The starting design is a 66-residue minibinder set against a bacterial nicotinamide-nucleotide amidase. All structures and outcomes here come from computation: they are plausible predictions, untested at the bench.

Target sequence: MNHIVALSQQVGQQLLAAQQMMTSAESCTGGGVAFAITDTAGSSAWFDRAFVTYSNQAKQEMLGVRSQTLLEYGAVSEPVVVEMVHGALLHSQATIGVAISGIAGPSGATDDKPVGTVCFAWASNQGWQRVETVYFQGDRASVREQAIIHALQIISDHLSSTI

Starting binder: QSLLEGLSNREKHRLYIEAYFSGGPDLAPSNPALLVPASDDEDDDSGEYYIDYAAFERRMLRRLRQ

A model of the two together, with the target as the first chain:
């Protein structure tokens, strides 16, 4: 966890310097991004809230993810995480966010989506959007940890490129 | 007449997302007609884009005229 702690401190400093407020929409990470980003004291200055939407019903009710999108693409898909991140921004005071949905394992794989498949969407209220599917290696704990790191790293990279 | 003139980027984003959630797939954030790549580099397949608010506005104006 030392790498996540250091990355979280860096992201918090970058968010504060950029006057940005972060949200997360989490499924397979179970709130791990929110736990990581709030590890640094004073994080209420750069973190607003998280939405832990572990079920399809929670994605619909909390974030407004459309039932048709879930039906057509499944919960672990780029269209769903795009709706998740924009729903999180709409329903919060945040200016930048990340959404994560994936298959941490050991079960849950489908023909097209092996264990370790994680979909990400990042967005800001300045029009930034990034969508990515990553295929992580390792067990459930390792897949979840890598997803948390990746979610924060891309926010860090974006903040570095826009300052 | 512009629907977005005078709006902050936050206001534009909120209008865009509210329209998508109410209006369906023509306005989807994944619709490539509504996205501008963040980089001109043809080899950059990072998946990074910015919302094309002008394209969004044109689609909204077309709906209002119908």
């Amino acid at each position: 966890m030392n790498h996540i702690v250091a990355l979280s401190q860096q992201v918090g400093q970058q968010l504060l310097a950029a006057q940005q407020m972060m949200t997360s929409a989490e499924s397979c990470t179970g709130g791990g991004v929110a736990f990581a980003i709030t590890d640094t004291a004073g994080s209420s200055a750069w973190f607003d809230r998280a939405f832990v939407t572990y079920s399809n019903q929670a994605k619909q009710e909390m974030l407004g993810v459309r039932s048709q999108t879930l039906l057509e693409y499944g919960a672990v898909s780029e269209p769903v995480v795009v709706e998740m991140v924009h729903g999180a921004l709409l329903h919060s005071q945040a200016t930048i966010g990340v959404a994560i949905s994936g298959i941490a394992g050991p079960s849950g794989a489908t023909d097209d989506k092996p264990v370790g498949t994680v979909c990400f969407a990042w967005a800001s209220n300045q029009g930034w959007q990034r969508v990515e599917t990553v295929y992580f290696q390792g067990d459930r704990a390792s897949v979840r940890e890598q997803a948390i790191i990746h979610a924060l790293q891309i926010i860090s990279d974006h903040l570095s490129s826009t300052i | 007449q512009s629907l977005l003139e005078g709006l902050s980027n936050r206001e534009k984003h909120r209008l865009y997302i509210e329209a998508y959630f109410s209006g369906g797939p023509d306005l989807a954030p994944s619709n490539p007609a509504l996205l501008v790549p963040a980089s001109d580099d043809e080899d950059d397949d990072s998946g990074e884009y910015y919302i094309d608010y002008a394209a969004f506005e044109r689609r909204m104006l077309r709906r209002l005229r119908q």

The binder holds on in two ways. Its first helix lies across a target helix, with binder residues H13, I17, Y20 and F21 covering target residues E83, H86, G87, L89 and L90. Beside this, binder residues 47 to 51 run along a target strand, and the backbones of G47, Y49 and I51 hydrogen-bond to those of target V131, Q129 and G127. Binder P29, in a loop, rests against target V82 and H86. Each trial mutates the parent, meaning the best design so far.

## Trial 1: position 51

Changing I to T at position 51, in the binder's pairing strand, is predicted to preserve binding. The backbone bond to target G127 survives, and threonine trades isoleucine's nonpolar contact with that glycine for another hydrogen bond to its backbone. Both side chains branch at the beta carbon, which suits a strand and may explain the even exchange. The parent keeps I51.

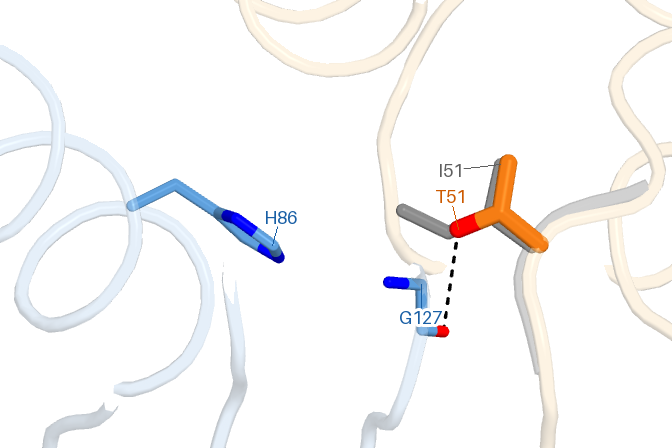
I to T at position 51 near target H86 and G127, with the old side chain gray, the new one orange and target residues blue. Each close-up shows one of several predicted models, with close polar atoms joined by dashes; the text counts only contacts that most of the models share.

## Trial 2: position 13

With H to Y at position 13, in the first helix, the binder probably binds better, according to the model. Tyrosine retains the hydrogen bond to target H86 and the contacts with L89 and N125, and it also lies against H86. The larger ring seems to fill this space more fully. Elsewhere, binder Y20 and S30 gain contacts with target R66 and V82, while binder E18 leaves L90 and F21 leaves E83. This becomes the parent.

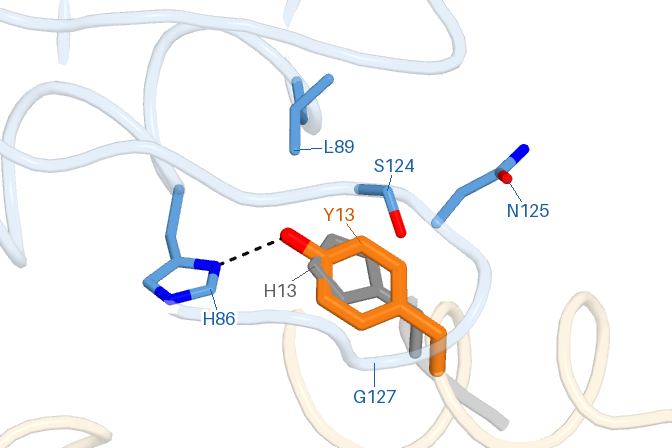
H to Y at position 13, with target H86, L89 and N125.

## Trial 3: positions 9, 10 and 30

Against the parent, a variant with N to E at position 9, R to A at position 10 and S to T at position 30 ranks higher for predicted binding. In the first helix, E9 touches target Q126 as asparagine did, and A10 settles against N125, which the long arginine only grazed. In the loop, threonine's extra methyl group may be what extends the contact from target V82 to P79. The credit cannot be divided, and all three are carried forward.

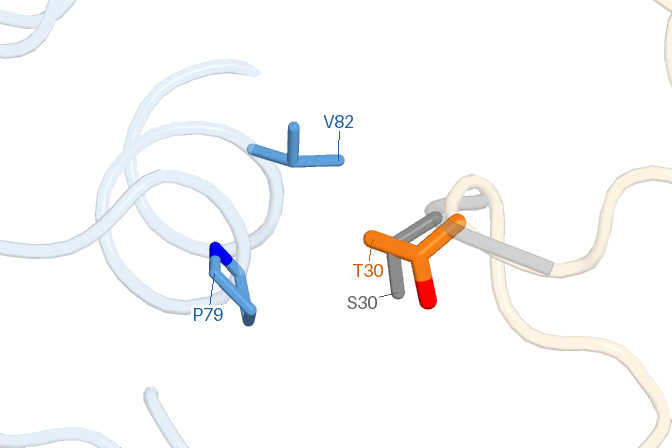
S to T at position 30, with target P79 and V82.

## Trial 4: position 46

Predicted binding strength with S to H at position 46 seems level with the parent's. This loop serine hardly reaches target R130, and histidine only brushes R130 and V131. The position appears too peripheral for a ring to add much, and S46 stays.

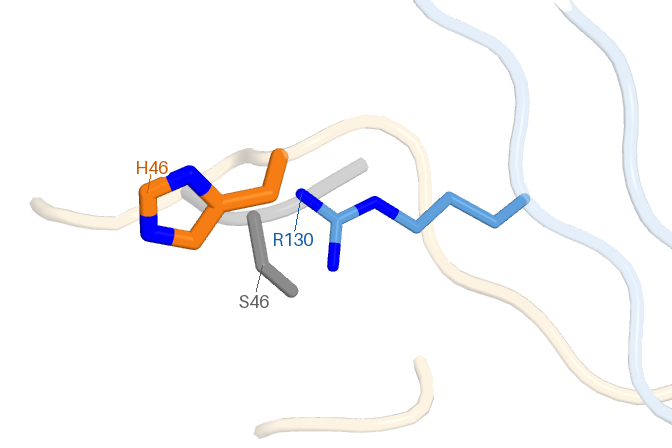
S to H at position 46, beside target R130.

## Trial 5: position 10

The modelled consequence of A to H at position 10 is weaker binding. Histidine keeps alanine's contact with target N125 and adds a hydrogen bond to it, while the backbone of binder G23 gains one to R66. Those gains do not explain the decline, though alanine's compactness and greater liking for helices may matter. A10 is retained.

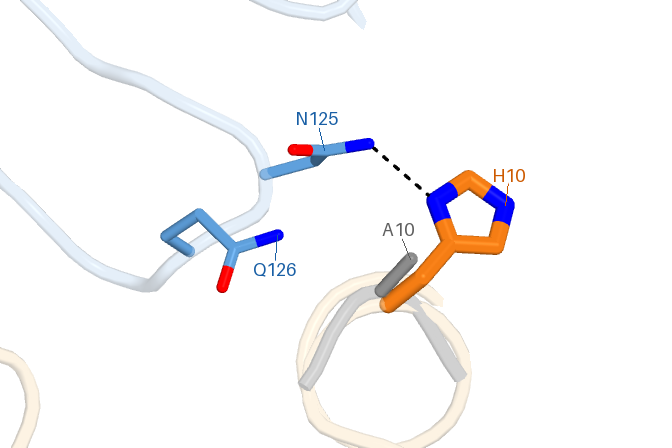
A to H at position 10, with target N125 and Q126.

## Trial 6: positions 21, 46 and 48

Combining F to H at position 21, S to G at position 46 and E to M at position 48 gives a variant expected to bind far worse, and the model cannot place it reliably. In the parent, F21 covers target G64, H86, G87 and L90, S46 skims R130, and E48 hydrogen-bonds to W128 and touches R130. The mutations disturb helix, loop and strand together, so none can be singled out. All are dropped.

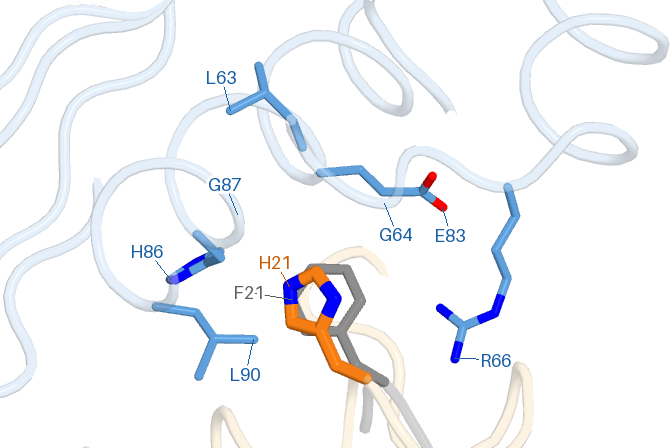
F to H at position 21, with target G64, H86, G87 and L90.

## Trial 7: position 21

Set beside the parent, the variant with F to M at position 21 ranks about equally for predicted binding. Methionine holds on to target L90 but gives up the ring's contacts with G64, H86 and G87, and binder Y20 loses its packing against E83. Evidently the broad aromatic contact is not essential. The parent is unchanged.

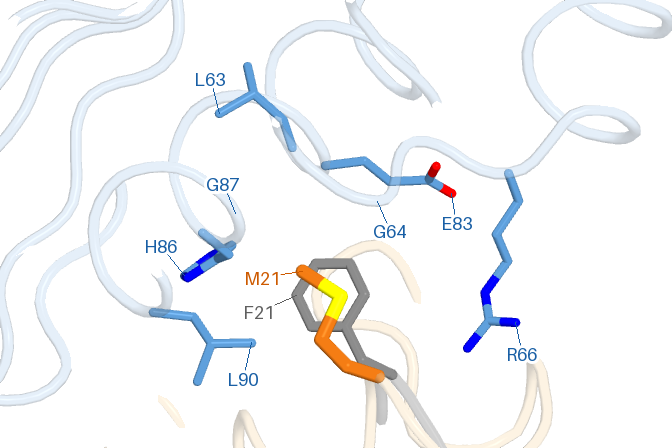
F to M at position 21, with target G64, H86, G87 and L90.

## Trial 8: position 21

With F to R at position 21, computed binding again looks level with the parent's. Of phenylalanine's partners, arginine keeps only target L90, but it hydrogen-bonds to H91 and the backbone of L63. The binder backbone at 21 and 23 also bonds to target R66, while Y20 again loses packing against E83. Phenylalanine, methionine and arginine all reach L90, which may be what this position mainly needs. F21 stays.

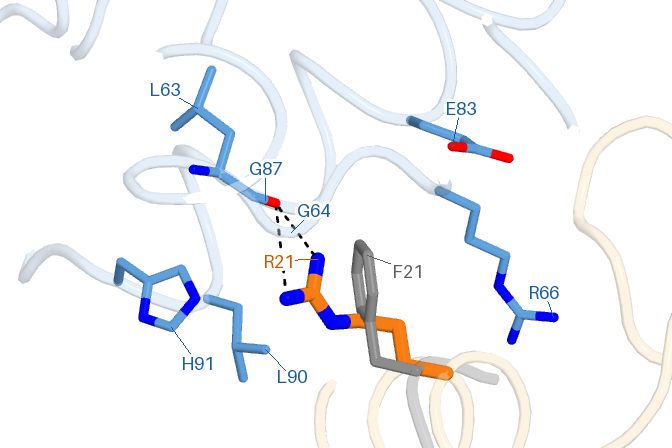
F to R at position 21, with target L63, R66, L90 and H91.

## Trial 9: position 13

Changing Y to K at position 13 is predicted to weaken binding greatly, leaving no trustworthy arrangement of the complex. Tyrosine bonds to target H86 and fits among H86, L89 and N125. Histidine also sat here, so the site probably wants a flat ring able to hydrogen-bond, which a flexible, charged lysine cannot imitate. Y13 is kept.

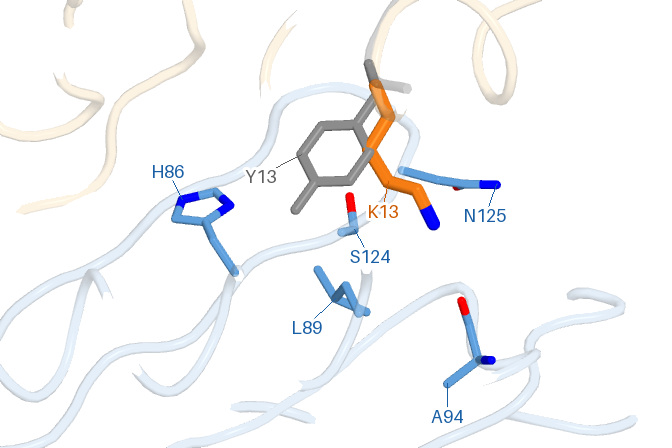
Y to K at position 13, with target H86, L89 and N125.

## Trial 10: position 20

The variant with Y to F at position 20, in the first helix, is likely to bind better in the model. Removing the hydroxyl removes the side-chain hydrogen bonds to target R66 and E83, yet the ring still lies against both and the backbone bond to R66 remains. Perhaps those lost bonds did not repay the cost of stripping water from the hydroxyl and its charged partners. F20 joins the parent.

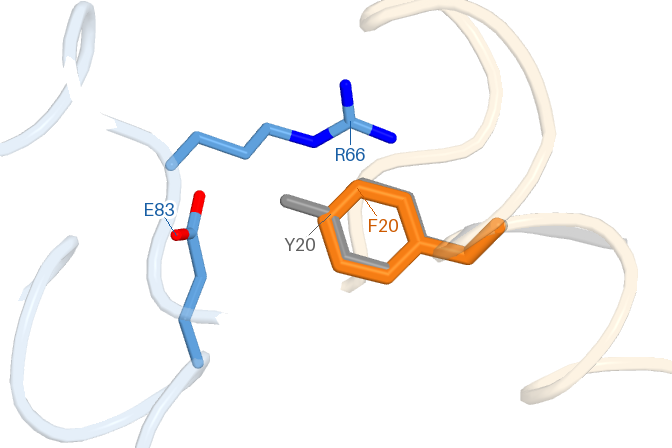
Y to F at position 20, with target R66 and E83.

## Trial 11: position 29

Measured against the parent in the model, P to I at position 29 ranks lower for binding. Isoleucine still touches target V82 and H86, but the backbone hydrogen bond to Q129 disappears, as does binder E48's contact with R130. Proline's rigid ring probably holds the loop in a shape that presents this bond. P29 stays.

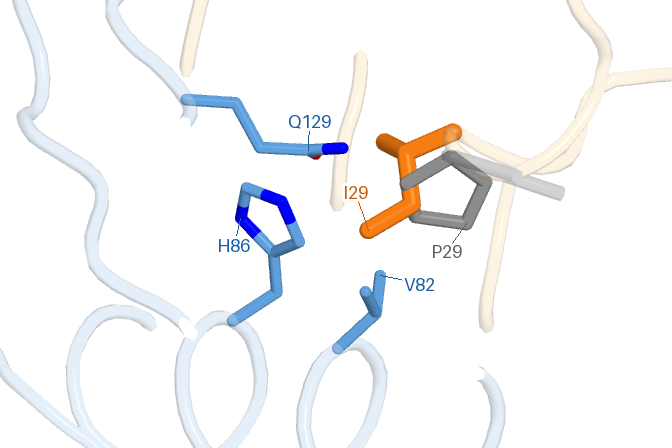
P to I at position 29, with target V82, H86 and Q129.

## Trial 12: position 51

Predicted binding with G in place of I at position 51 falls far below the parent's, and the model finds no convincing docking. Isoleucine both covers target G127 and pairs with its backbone. Glycine could make the same backbone bond in principle, but it has no side chain and its flexibility may loosen the strand. The mutation is discarded.

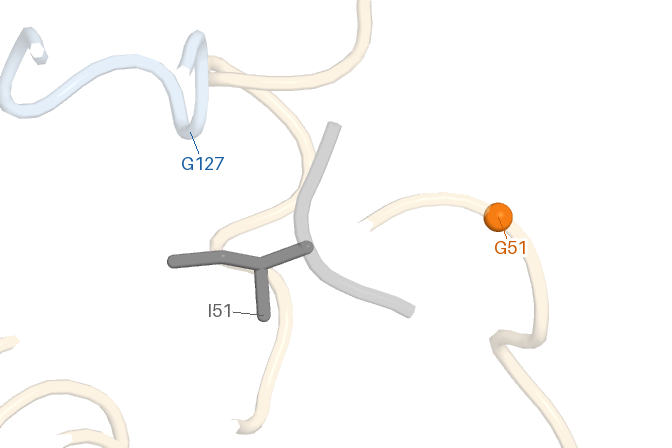
I to G at position 51, with the variant laid onto the earlier design's pose beside target G127.

## Trial 13: position 53

The expected consequence of Y to F at position 53, in the second helix, is stronger binding. Tyrosine makes only glancing contact with target G127 in the parent, whereas phenylalanine sits firmly against it. Glycine leaves its backbone exposed, and a ring without a hydroxyl may approach that flat surface more easily. This is the new parent.

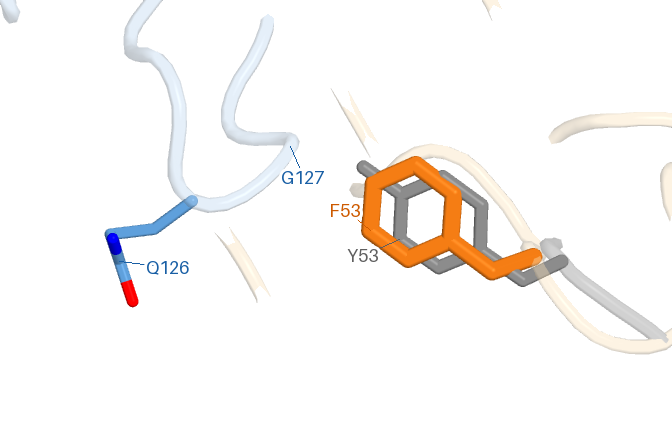
Y to F at position 53, with target Q126 and G127.

## Trial 14: position 51

With I to F at position 51, the prediction is that the binder probably binds worse. The ring keeps both interactions with target G127 and reaches H86. Binder E18 and F53 gain contacts with target L90 and Q126, but E9 leaves Q126 and F20 loses its backbone bond to R66. These scattered changes suggest that the extra bulk shifts the binder's seating. I51 is retained.

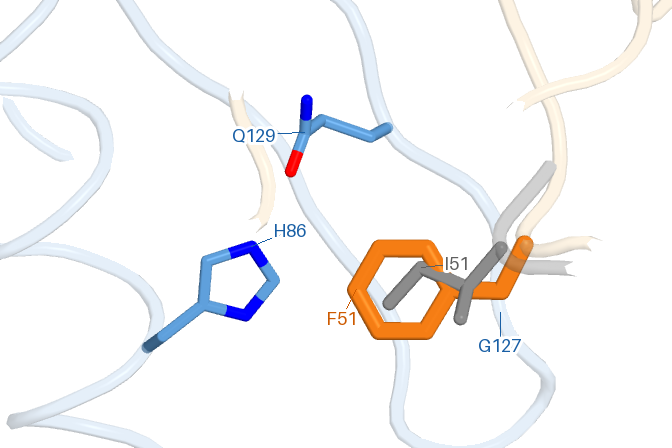
I to F at position 51, with target H86, G127 and Q129.

## Trial 15: position 51

Compared with the parent, I to H at position 51 ranks lower for computed binding. Histidine preserves the G127 interactions, adds contacts with target H86 and Q129, and hydrogen-bonds to Q129, while binder E18 again meets L90. The contacts alone do not account for this. Across the series, the beta-branched isoleucine and threonine outdo glycine and both rings, so strand preference and shape seem to matter most. I51 stays.

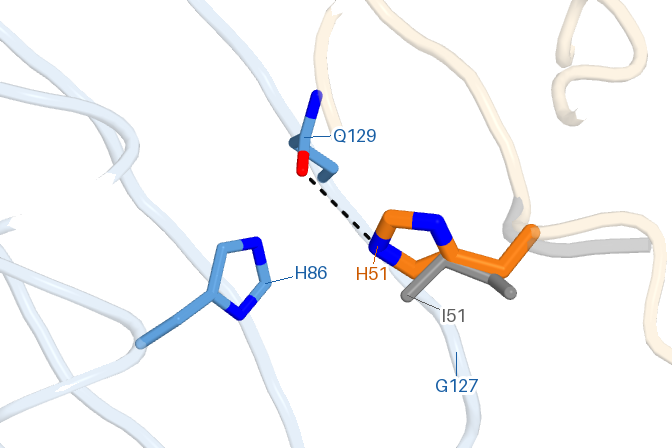
I to H at position 51, with target H86, G127 and Q129.

## Trial 16: positions 10, 49 and 50

Together, A to L at position 10, Y to H at position 49 and Y to F at position 50 put predicted binding far below the parent's. Yet L10 still touches target N125, H49 still pairs with the Q129 backbone, and F50 still covers G127 and W128. Binder E18 gains L90 and E9 loses Q126. Such modest changes leave the large drop unexplained, and none of the three is kept.

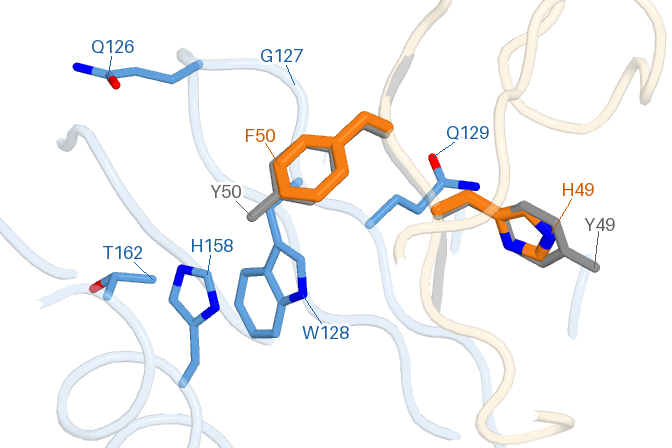
Y to H at position 49 and Y to F at position 50, with target G127, W128 and Q129.

## Trial 17: positions 10, 13 and 17

Changing A to E at position 10, Y to A at position 13 and I to V at position 17 is predicted to weaken binding sharply, with no dependable placement on the target. In the parent, these residues form one helical face across target N125, L89, H86 and L90. Losing the Y13 ring is a natural suspect, given the lysine result, but the new charge at 10 or the shorter side chain at 17 could contribute. The parent stands.

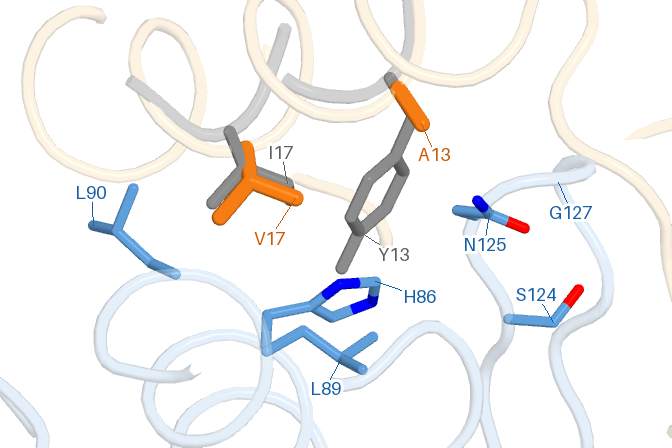
Y to A at position 13 and I to V at position 17, with target H86, L89, L90 and N125.

## Trial 18: position 48

The variant with E to F at position 48, in the pairing strand, is expected to bind far worse. Phenylalanine keeps contact with target W128 and adds R130, but it cannot make glutamate's hydrogen bond to W128. That bond, and perhaps a negative charge near R130, appears to be worth more than added nonpolar surface. E48 is kept.

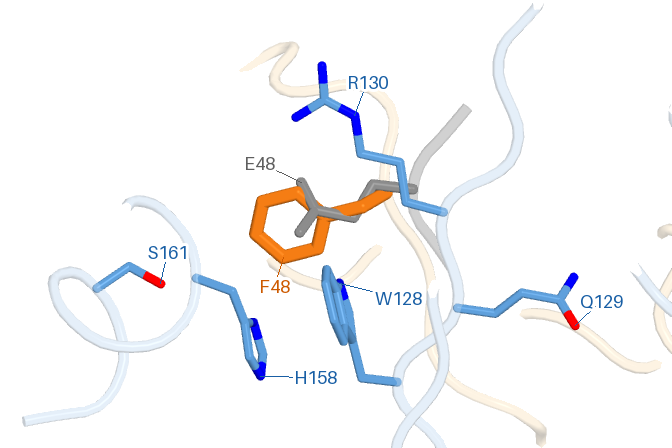
E to F at position 48, with target W128 and R130.

## The design and its target

The best design overall comes from trial 13. It carries E9, A10, Y13, F20, T30 and F53, has a confidently modelled interface, and is predicted to bind far better than the start.

Final binder: QSLLEGLSEAEKYRLYIEAFFSGGPDLAPTNPALLVPASDDEDDDSGEYYIDFAAFERRMLRRLRQ

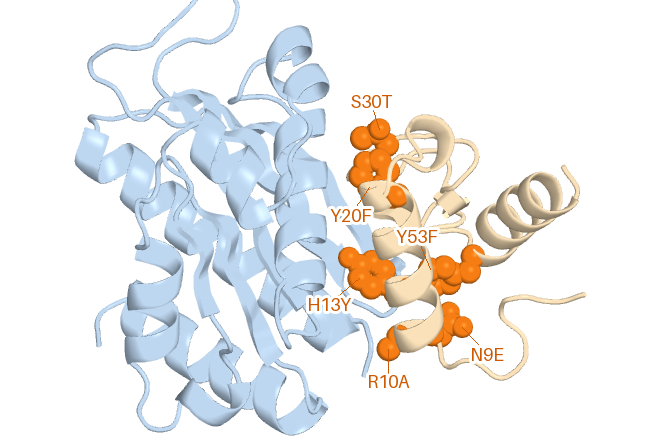
The whole final complex, with the target pale blue, the binder pale orange and side chains that differ from the start as orange spheres.

The predictions favor a binder that covers the target helix around H86 and L90 while pairing with the strand from G127 to V131. On the binder's first helix, they favor a hydrogen-bonding ring at 13, with tyrosine the best tried, alanine at 10 and phenylalanine at 20. I17 lies against target H86 and L90 but was never mutated alone. Position 21 accepts phenylalanine, methionine or arginine, all reaching L90, and position 46 seems peripheral.

Along the strand, the predictions favor glutamate at 48 to bond with target W128 and a beta-branched residue at 51 opposite G127. Nearby, they prefer phenylalanine at 53 and proline at 29. They argue against lysine at 13, histidine at 10, isoleucine at 29, phenylalanine at 48, and glycine or a ring at 51. Added contacts are a poor guide on this surface: several variants gain them while losing predicted affinity, and F20 is favored despite giving up hydrogen bonds.